User: The target is a KTSC domain-containing protein from Pseudomonadota.

Target sequence: MYHPYLDLNNDSGILQYQFDDTSIEVVFGNGYFRHYLYTYHSAGANNVERMKQLASQGDGLNSYIMRYCRNSYANRW

Starting minibinder: SKEGERALRKFLRRIRFLAKFFSEEDEREAERLERMAREGGDKEELFRELERHARKIYFKMFIRSGYSEEEARKEAKKAVELILRKIKRKLQ

Backbone model:
């Protein structure tokens, strides 16, 4: 089940997300690719867990991805 | 303050961005609110109308994600109130 990303500081193009134990999928509202999957394998467990935390908080997710995980997705579509 | 005005403009842009995914009418209303903010006028009326429209847009986001109407209404109200409270605090 996807959850809306609240974007409480209004600074991203992220629409929604979903995650399981070892991965997070982030959906962007612009660009050629909309869906980005980050896994423990592709981005590291610490990064994935931080992304889950920021997604759930509704703030800082886009900045974190761009700073630390820009190319660390396992898949995009 | 400049920080508060920037925060308000960012929220208006976010609402316009989200509105594109729902309808032209929703986007036109978001654009009208952006113009209202730029023209400088009754701030209380702007916030009242912005809250109404933002709650509608957030409600639609939650409905699209599979939330019930009751849950979507509750979550949209919570999110928008939190965002506007932060913006108003910065405008003081």
């Amino acid at each position: 089940m996807y959850h809306p990303y609240l974007d409480l500081n209004n600074d991203s193009g992220i629409l929604q997300y979903q995650f399981d134990d070892t991965s997070i999928e982030v959906v962007f509202g612009n660009g050629y690719f909309r869906h980005y999957l980050y896994t423990y394998h592709s981005a590291g467990a610490n990064n994935v867990e931080r992304m889950k935390q920021l997604a759930s908080q509704g703030d800082g997710l886009n900045s974190y991805i761009m700073r630390y995980c820009r190319n660390s997705y396992a898949n995009r579509w | 303050s400049k920080e508060g005005e920037r925060a308000l403009r960012k929220f208006l842009r976010r609402i316009r961005f989200l509105a594109k995914f729902f309808s032209e009418e929703d986007e036109r209303e978001a654009e009208r609110l952006e113009r209202m903010a730029r023209e400088g006028g009754d701030k209380e009326e702007l916030f009242r109308e912005l809250e109404r429209h933002a709650r509608k847009i957030y409600f639609k986001m939650f409905i699209r994600s599979g939330y019930s109407e009751e849950e979507a209404r509750k979550e949209a109200k919570k999110a928008v109130e939190l965002i506007l409270r932060k913006i108003k605090r910065k405008l003081q």

Model: All structures and outcomes here are computed by a model, with nothing measured.

User: What does the binder mutation Y58F do? Y58, in helix 3, packs against target L6 and hydrogen-bonds to its backbone.

Model: The predicted effect is positive, and this becomes the working design. F58 still packs against target L6 without the hydrogen bond, while binder K10 loosens from target N10. The hydroxyl appears dispensable, though these contacts don't explain the gain.

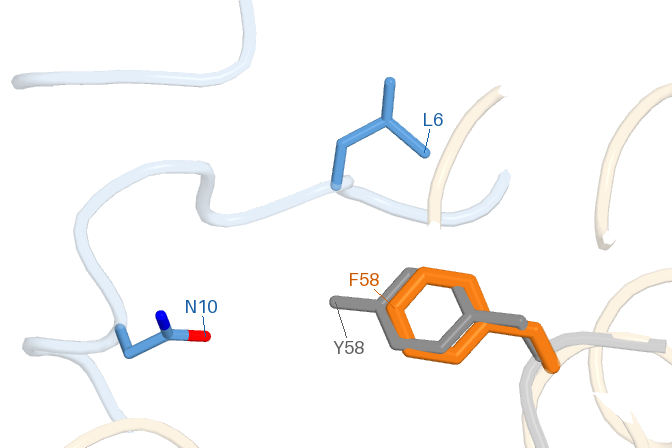
Y58F near target L6 and N10, with old side chains gray, new ones orange and target residues blue. Each close-up shows one of several predicted models, with close polar atoms joined by dashes; a bond that most other predictions lack is treated as absent in the text.

User: What about R14Q/F21L/K86R? In helix 1, R14 hydrogen-bonds to the backbone of target Y5, S12 and I14, salt-bridges to D7 and touches N10, while F21 covers target L15 and G29. K86, in helix 4, hydrogen-bonds to target N9.

Model: The predicted effect is strongly negative, with no reliable binding pose. Glutamine lacks arginine's charge and reach, making R14Q a plausible cause, but the mutations aren't tested separately.

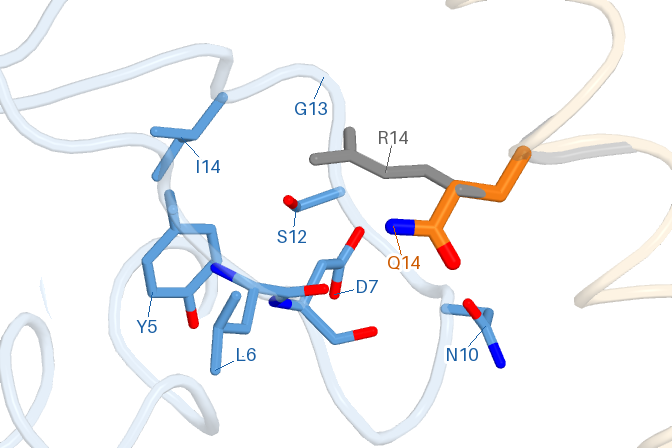
R14Q overlaid on the earlier pose, with target Y5, D7, S12 and I14.

User: And K10R/F21N/S65M? K10 grazes target N9 and N10, F21 lies on target L15 and G29, and S65, in helix 3, meets target P4.

Model: The predicted effect is heavily negative, and the model cannot place the binder confidently. Asparagine may suit the nonpolar L15 patch poorly, or methionine may crowd P4.

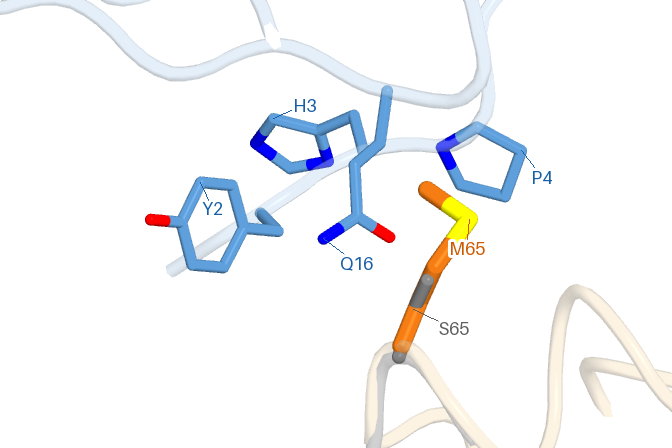
S65M overlaid on the earlier pose, with target Y2, H3, P4 and Q16.

User: How does F17L/L82F/K90V fare? F17, in helix 1, covers target G13, L15 and G29. In helix 4, L82 contacts target L8 and K90 brushes target N9.

Model: It has a large negative predicted effect. L17 loses target G13, F82 keeps target L8, and V90 makes no lasting contact. Binder R14 trades its hydrogen bonds to target Y5 and S12 for L6 and N10, and binder A7's backbone bonds to target N10. Losing the flat ring against the glycines may unsettle helix 1.

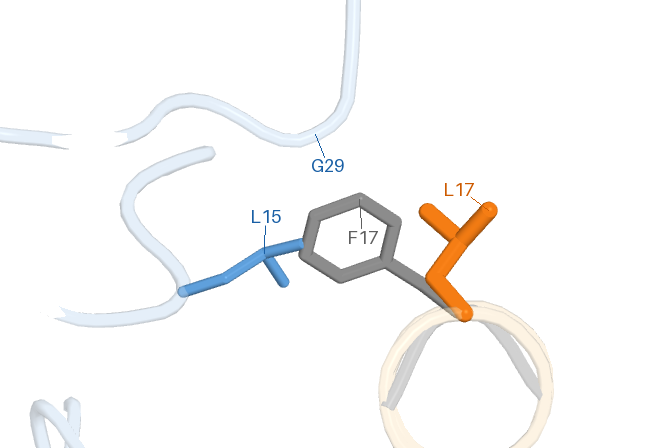
F17L near target L15 and G29, with the old binder overlaid on the new pose.

User: What happens with E49R/M61L/K86R? In helix 3, E49 has no stable target contact and M61 rests on target P4. K86 hydrogen-bonds to target N9.

Model: The predicted effect is positive, so the working design takes all three. R49 stays off the target and R86 keeps the bond to N9. L61 touches target P4 and Q16, while binder S65 gains packing on target Y2 and a hydrogen bond to Q16. Branched leucine may seat helix 3 better, though it cannot be credited alone.

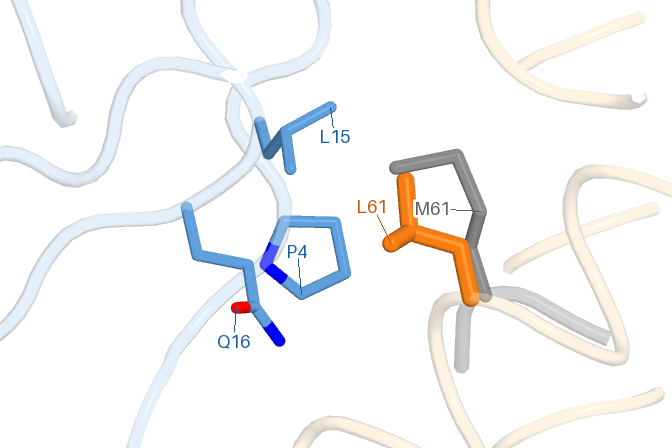
M61L with target P4, L15 and Q16.

User: And I57V/I87V/R89K? I57 is in helix 3 and the others in helix 4, none in steady contact with the target.

Model: Here the predicted effect is positive, and the mutant becomes the working design. The new residues also stay off the target, but binder R86 now packs against target L8. A subtle shift in helix packing is possible, though the contacts leave the cause unclear.

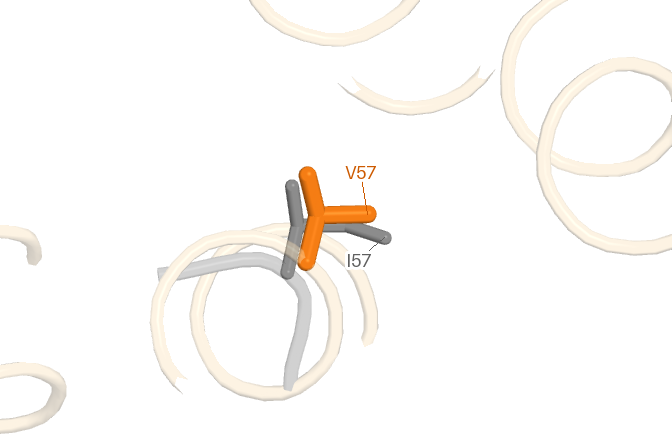
I57V, with no target residue close enough to draw.

User: What about K10E/F17L/F21M? K10 now hydrogen-bonds to target N9's backbone and packs against N10. F17 and F21 share target L15 and G29, with F17 also on G13.

Model: The predicted effect is sharply negative, leaving no trustworthy pose. Both rings leave the L15 patch, and glutamate may be repelled by target D7 and D11. Either could contribute.

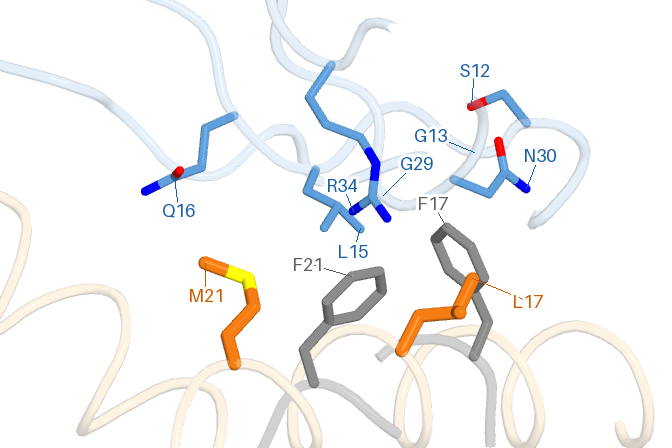
F17L and F21M near target G13, L15 and G29.

User: How about F17E/L61I/S65G? F17 covers target G13, L15 and G29, and L61 meets target P4 and Q16. S65 packs against target Y2 and P4, hydrogen-bonding to Q16 and, backbone to backbone, to Y2.

Model: The predicted effect is very negative, and no clear pose emerges. Burying glutamate against leucine is probably costly, and glycine removes the hydroxyl that bonds to Q16.

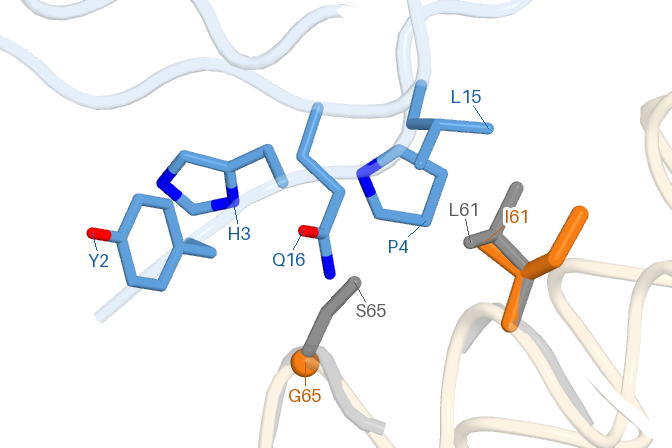
S65G and L61I overlaid on the earlier pose, with target Y2, P4 and Q16.

User: What does R14L/F62K/Y67F do? R14 bonds to target D7 and the nearby backbone. F62, in helix 3, contacts target P4, and Y67, in the following loop, packs against target M1 and P4 and hydrogen-bonds to H3.

Model: Its predicted effect is strongly negative, with the binder's placement uncertain. L14 and F67 cannot make side-chain hydrogen bonds, and K62 brings charge to a nonpolar contact, so several causes are plausible.

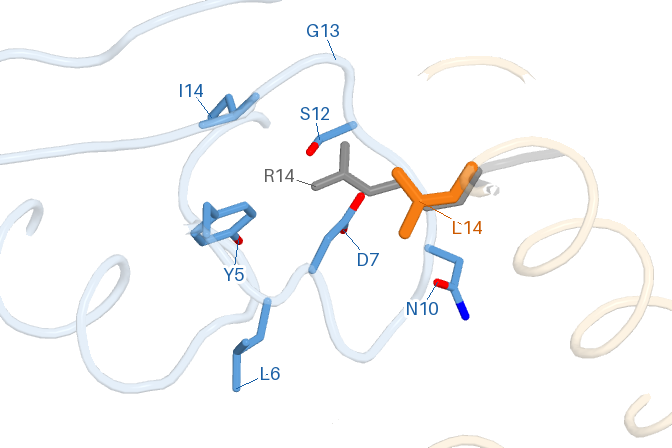
R14L overlaid on the earlier pose, with target Y5, D7, S12 and I14.

User: And F17Q/Y67H/R86H? F17 lies on target G13, L15 and G29, Y67 on target M1, H3 and P4, and R86 on target L8.

Model: A large negative effect is predicted, without a dependable pose. Glutamine is more polar than phenylalanine, and each histidine is shorter than the residue it replaces, so packing may suffer across the interface.

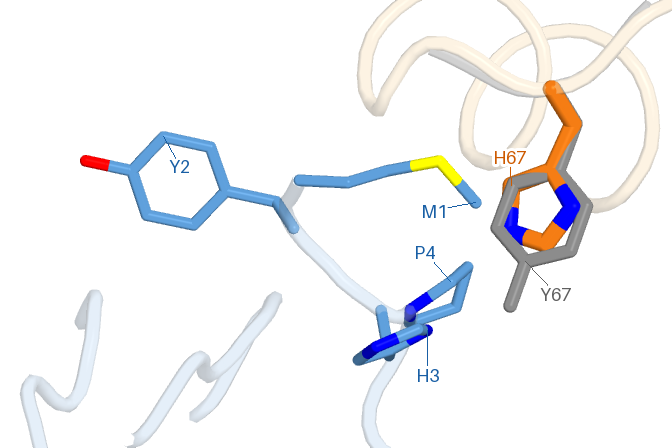
Y67H overlaid on the earlier pose, with target M1, Y2, H3 and P4.

User: What about K10Q/R14Y/F62L? K10 contacts target N9 and N10, R14 holds target D7 and the surrounding backbone, and F62 touches target P4.

Model: The predicted effect is heavily negative, and the pose is unresolved. Helix 1 loses positive charge beside an acidic loop, and tyrosine probably cannot reproduce arginine's spread of hydrogen bonds.

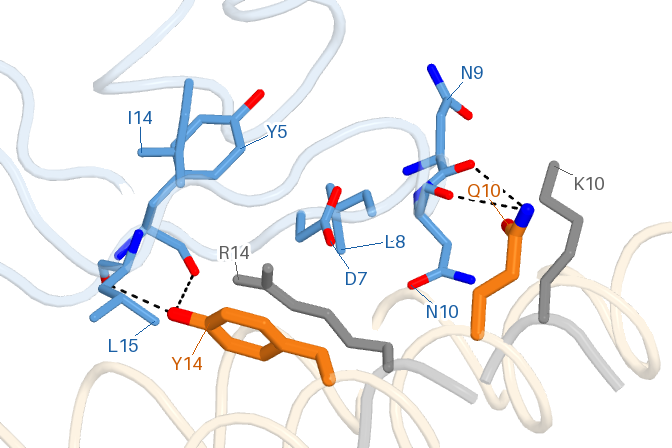
R14Y and K10Q near target Y5, D7, N9 and N10.

User: What does R86Q do alone? R86 packs against target L8.

Model: The predicted effect is negative. Q86 only skims target L8. This single mutation suggests that a long, positively charged side chain helps here, perhaps because its carbon stem reaches across the leucine.

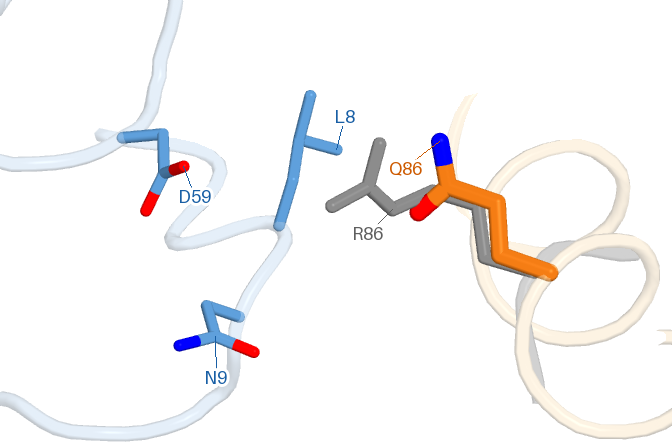
R86Q with target L8, N9 and D59.

User: And L82F/R86Y/K90E? L82 and R86 both contact target L8, while K90 grazes target N9.

Model: The predicted effect is sharply negative, with no convincing pose. Two rigid rings may crowd L8, and helix 4 also loses positive charge, so shape and electrostatics can't be separated.

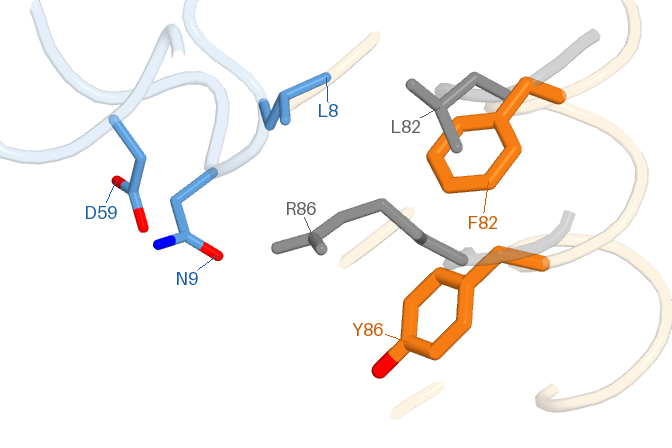
R86Y and L82F with target L8, N9 and D59.

User: How does K10R/F17L/S65A fare? K10 contacts target N9 and N10, F17 covers target G13, L15 and G29, and S65 touches target Y2, P4 and Q16.

Model: The predicted effect is large and negative. R10 keeps only target N10, L17 loses steady contact, and A65 packs against target Y2 and P4 without serine's hydrogen bonds. Binder R14 shifts its hydrogen bonds from target S12 and I14 to L6, D7 and N10, and binder F21 leaves target G29. The earlier F17L/L82F/K90V mutant also rearranges R14, hinting that F17 helps position helix 1.

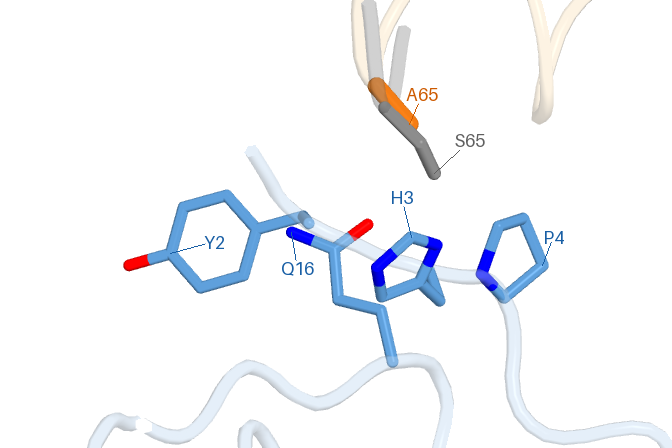
S65A with target Y2, H3, P4 and Q16.

User: What about R14K/L18A/F62R? R14 bonds to target D7 and the backbone of Y5, S12 and I14. L18, in helix 1, brushes target L15, and F62 meets target P4.

Model: The predicted effect is strongly negative, and the model settles on no pose. Lysine keeps the charge but lacks arginine's broad hydrogen-bonding tip. Charge alone may be insufficient, though shrinking L18 or charging position 62 could also be responsible.

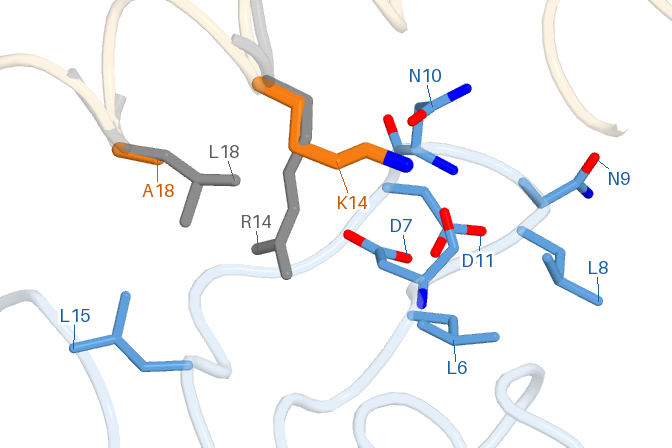
R14K and L18A overlaid on the earlier pose, with target D7, N10 and L15.

User: And R14Y/F58H/L82I? R14 grips the target loop around D7, F58 now only lightly touches target L6, and L82 contacts target L8.

Model: The predicted effect is very negative, with no credible pose. Losing R14's salt bridge is a likely factor, although a more polar residue at 58 might also disturb the binder's own packing.

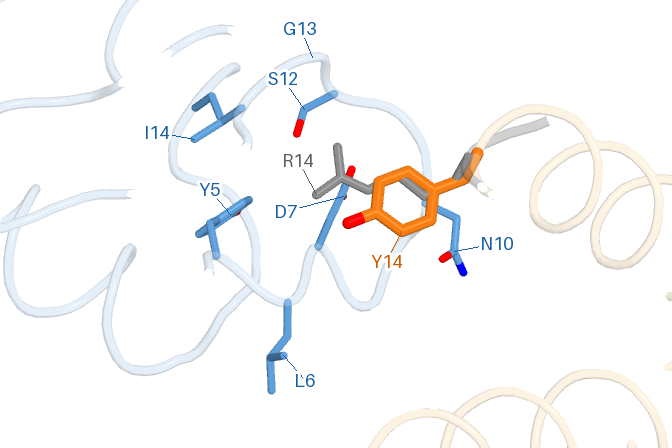
R14Y with target Y5, D7, S12 and I14.

User: What does F11A/L61Q/F62E do? F11, in helix 1, packs against target N10. L61 and F62 both contact target P4, with L61 also reaching Q16.

Model: A strongly negative effect is predicted, and the binder has no well-defined position. Polar replacements probably strip P4 of its hydrophobic cover, while alanine offers N10 little surface.

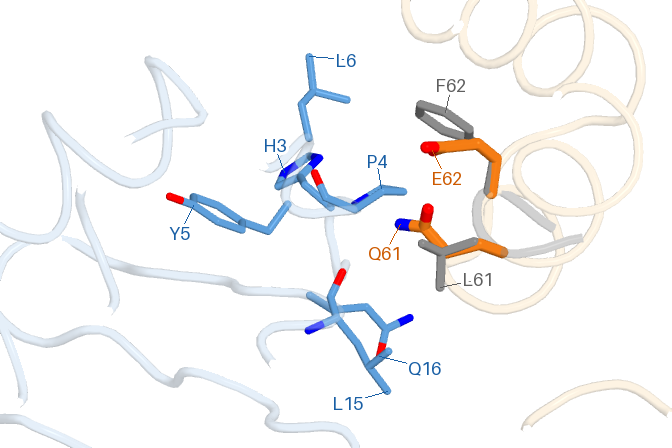
L61Q and F62E overlaid on the earlier pose, with target P4, L6 and Q16.

User: How about F17G/L61M/R86K? F17 lies on target G13, L15 and G29, L61 on target P4 and Q16, and R86 on target L8.

Model: The predicted effect is heavily negative, again without a reliable pose. M61 and K86 restore starting residues that allowed one, so suspicion falls on G17, which removes the ring and may weaken helix 1.

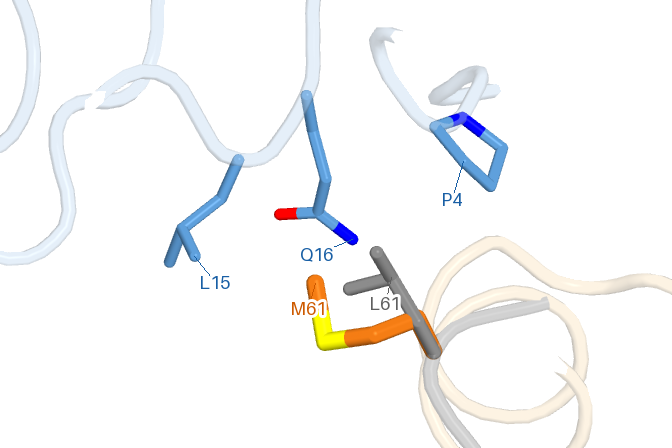
L61M overlaid on the earlier pose, with target P4, L15 and Q16.

User: And K10M/L61G/A79G? K10 contacts target N9 and N10, L61 touches target P4 and Q16, and A79, in helix 4, grazes target L6.

Model: The predicted effect is sharply negative, and the binder adopts a different pose. M10 packs against target N10 and D11, while G61 and G79 merely brush target L6 and L8, respectively. The glycines may loosen their helices, and losing L61 probably uncovers P4.

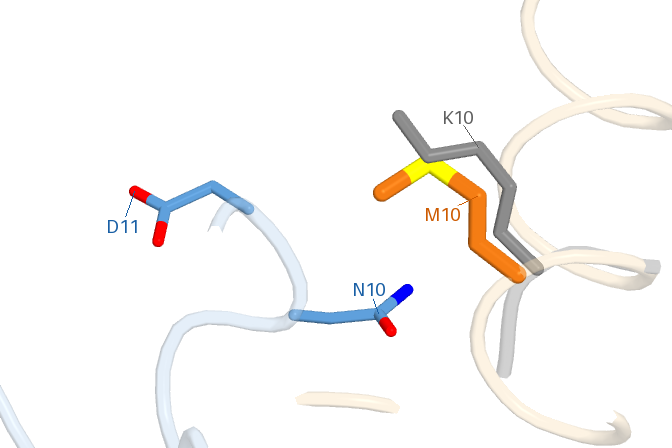
K10M near target N10 and D11, with the old binder overlaid on the new pose.

User: Which design is best overall, and what does this target want?

Model: The best carries E49R/I57V/Y58F/M61L/K86R/I87V/R89K. Its predicted binding is far better than the starting design's, with a confidently modelled interface.

Final sequence: SKEGERALRKFLRRIRFLAKFFSEEDEREAERLERMAREGGDKEELFRRLERHARKVFFKLFIRSGYSEEEARKEAKKAVELILRRVKKKLQ

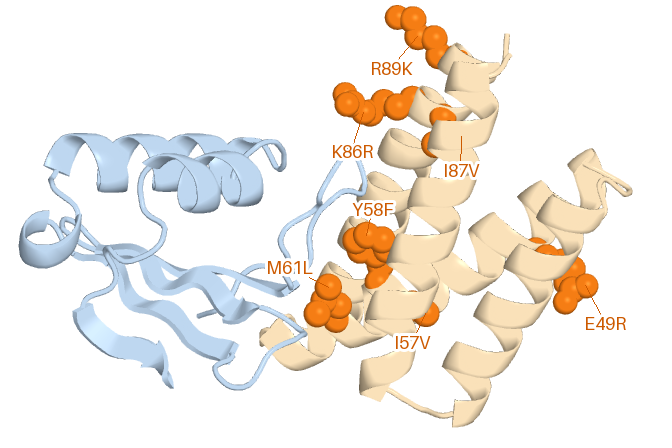
The final complex, with the target pale blue, the binder pale orange and side chains that differ from the start as orange spheres.

In binder helix 1, the predictions favor arginine at 14, pairing with target D7 and hydrogen-bonding to the surrounding backbone. They also favor aromatic rings at 17 and 21 over target L15 and G29, with K10 and F11 against target N10.

Around target P4, they favor nonpolar L61 and F62, a small S65 that hydrogen-bonds to target Y2 and Q16, and Y67, which bonds to target H3. Target L8 suits aliphatic L82 and I83 alongside the long side chain of R86.

The predictions disfavor mutants that replace R14 or F17, put charge against target P4, or introduce glycine into the contacting helices. Most of this evidence comes from combined mutations. Only the preferences for phenylalanine over tyrosine at 58 and arginine over glutamine at 86 are isolated.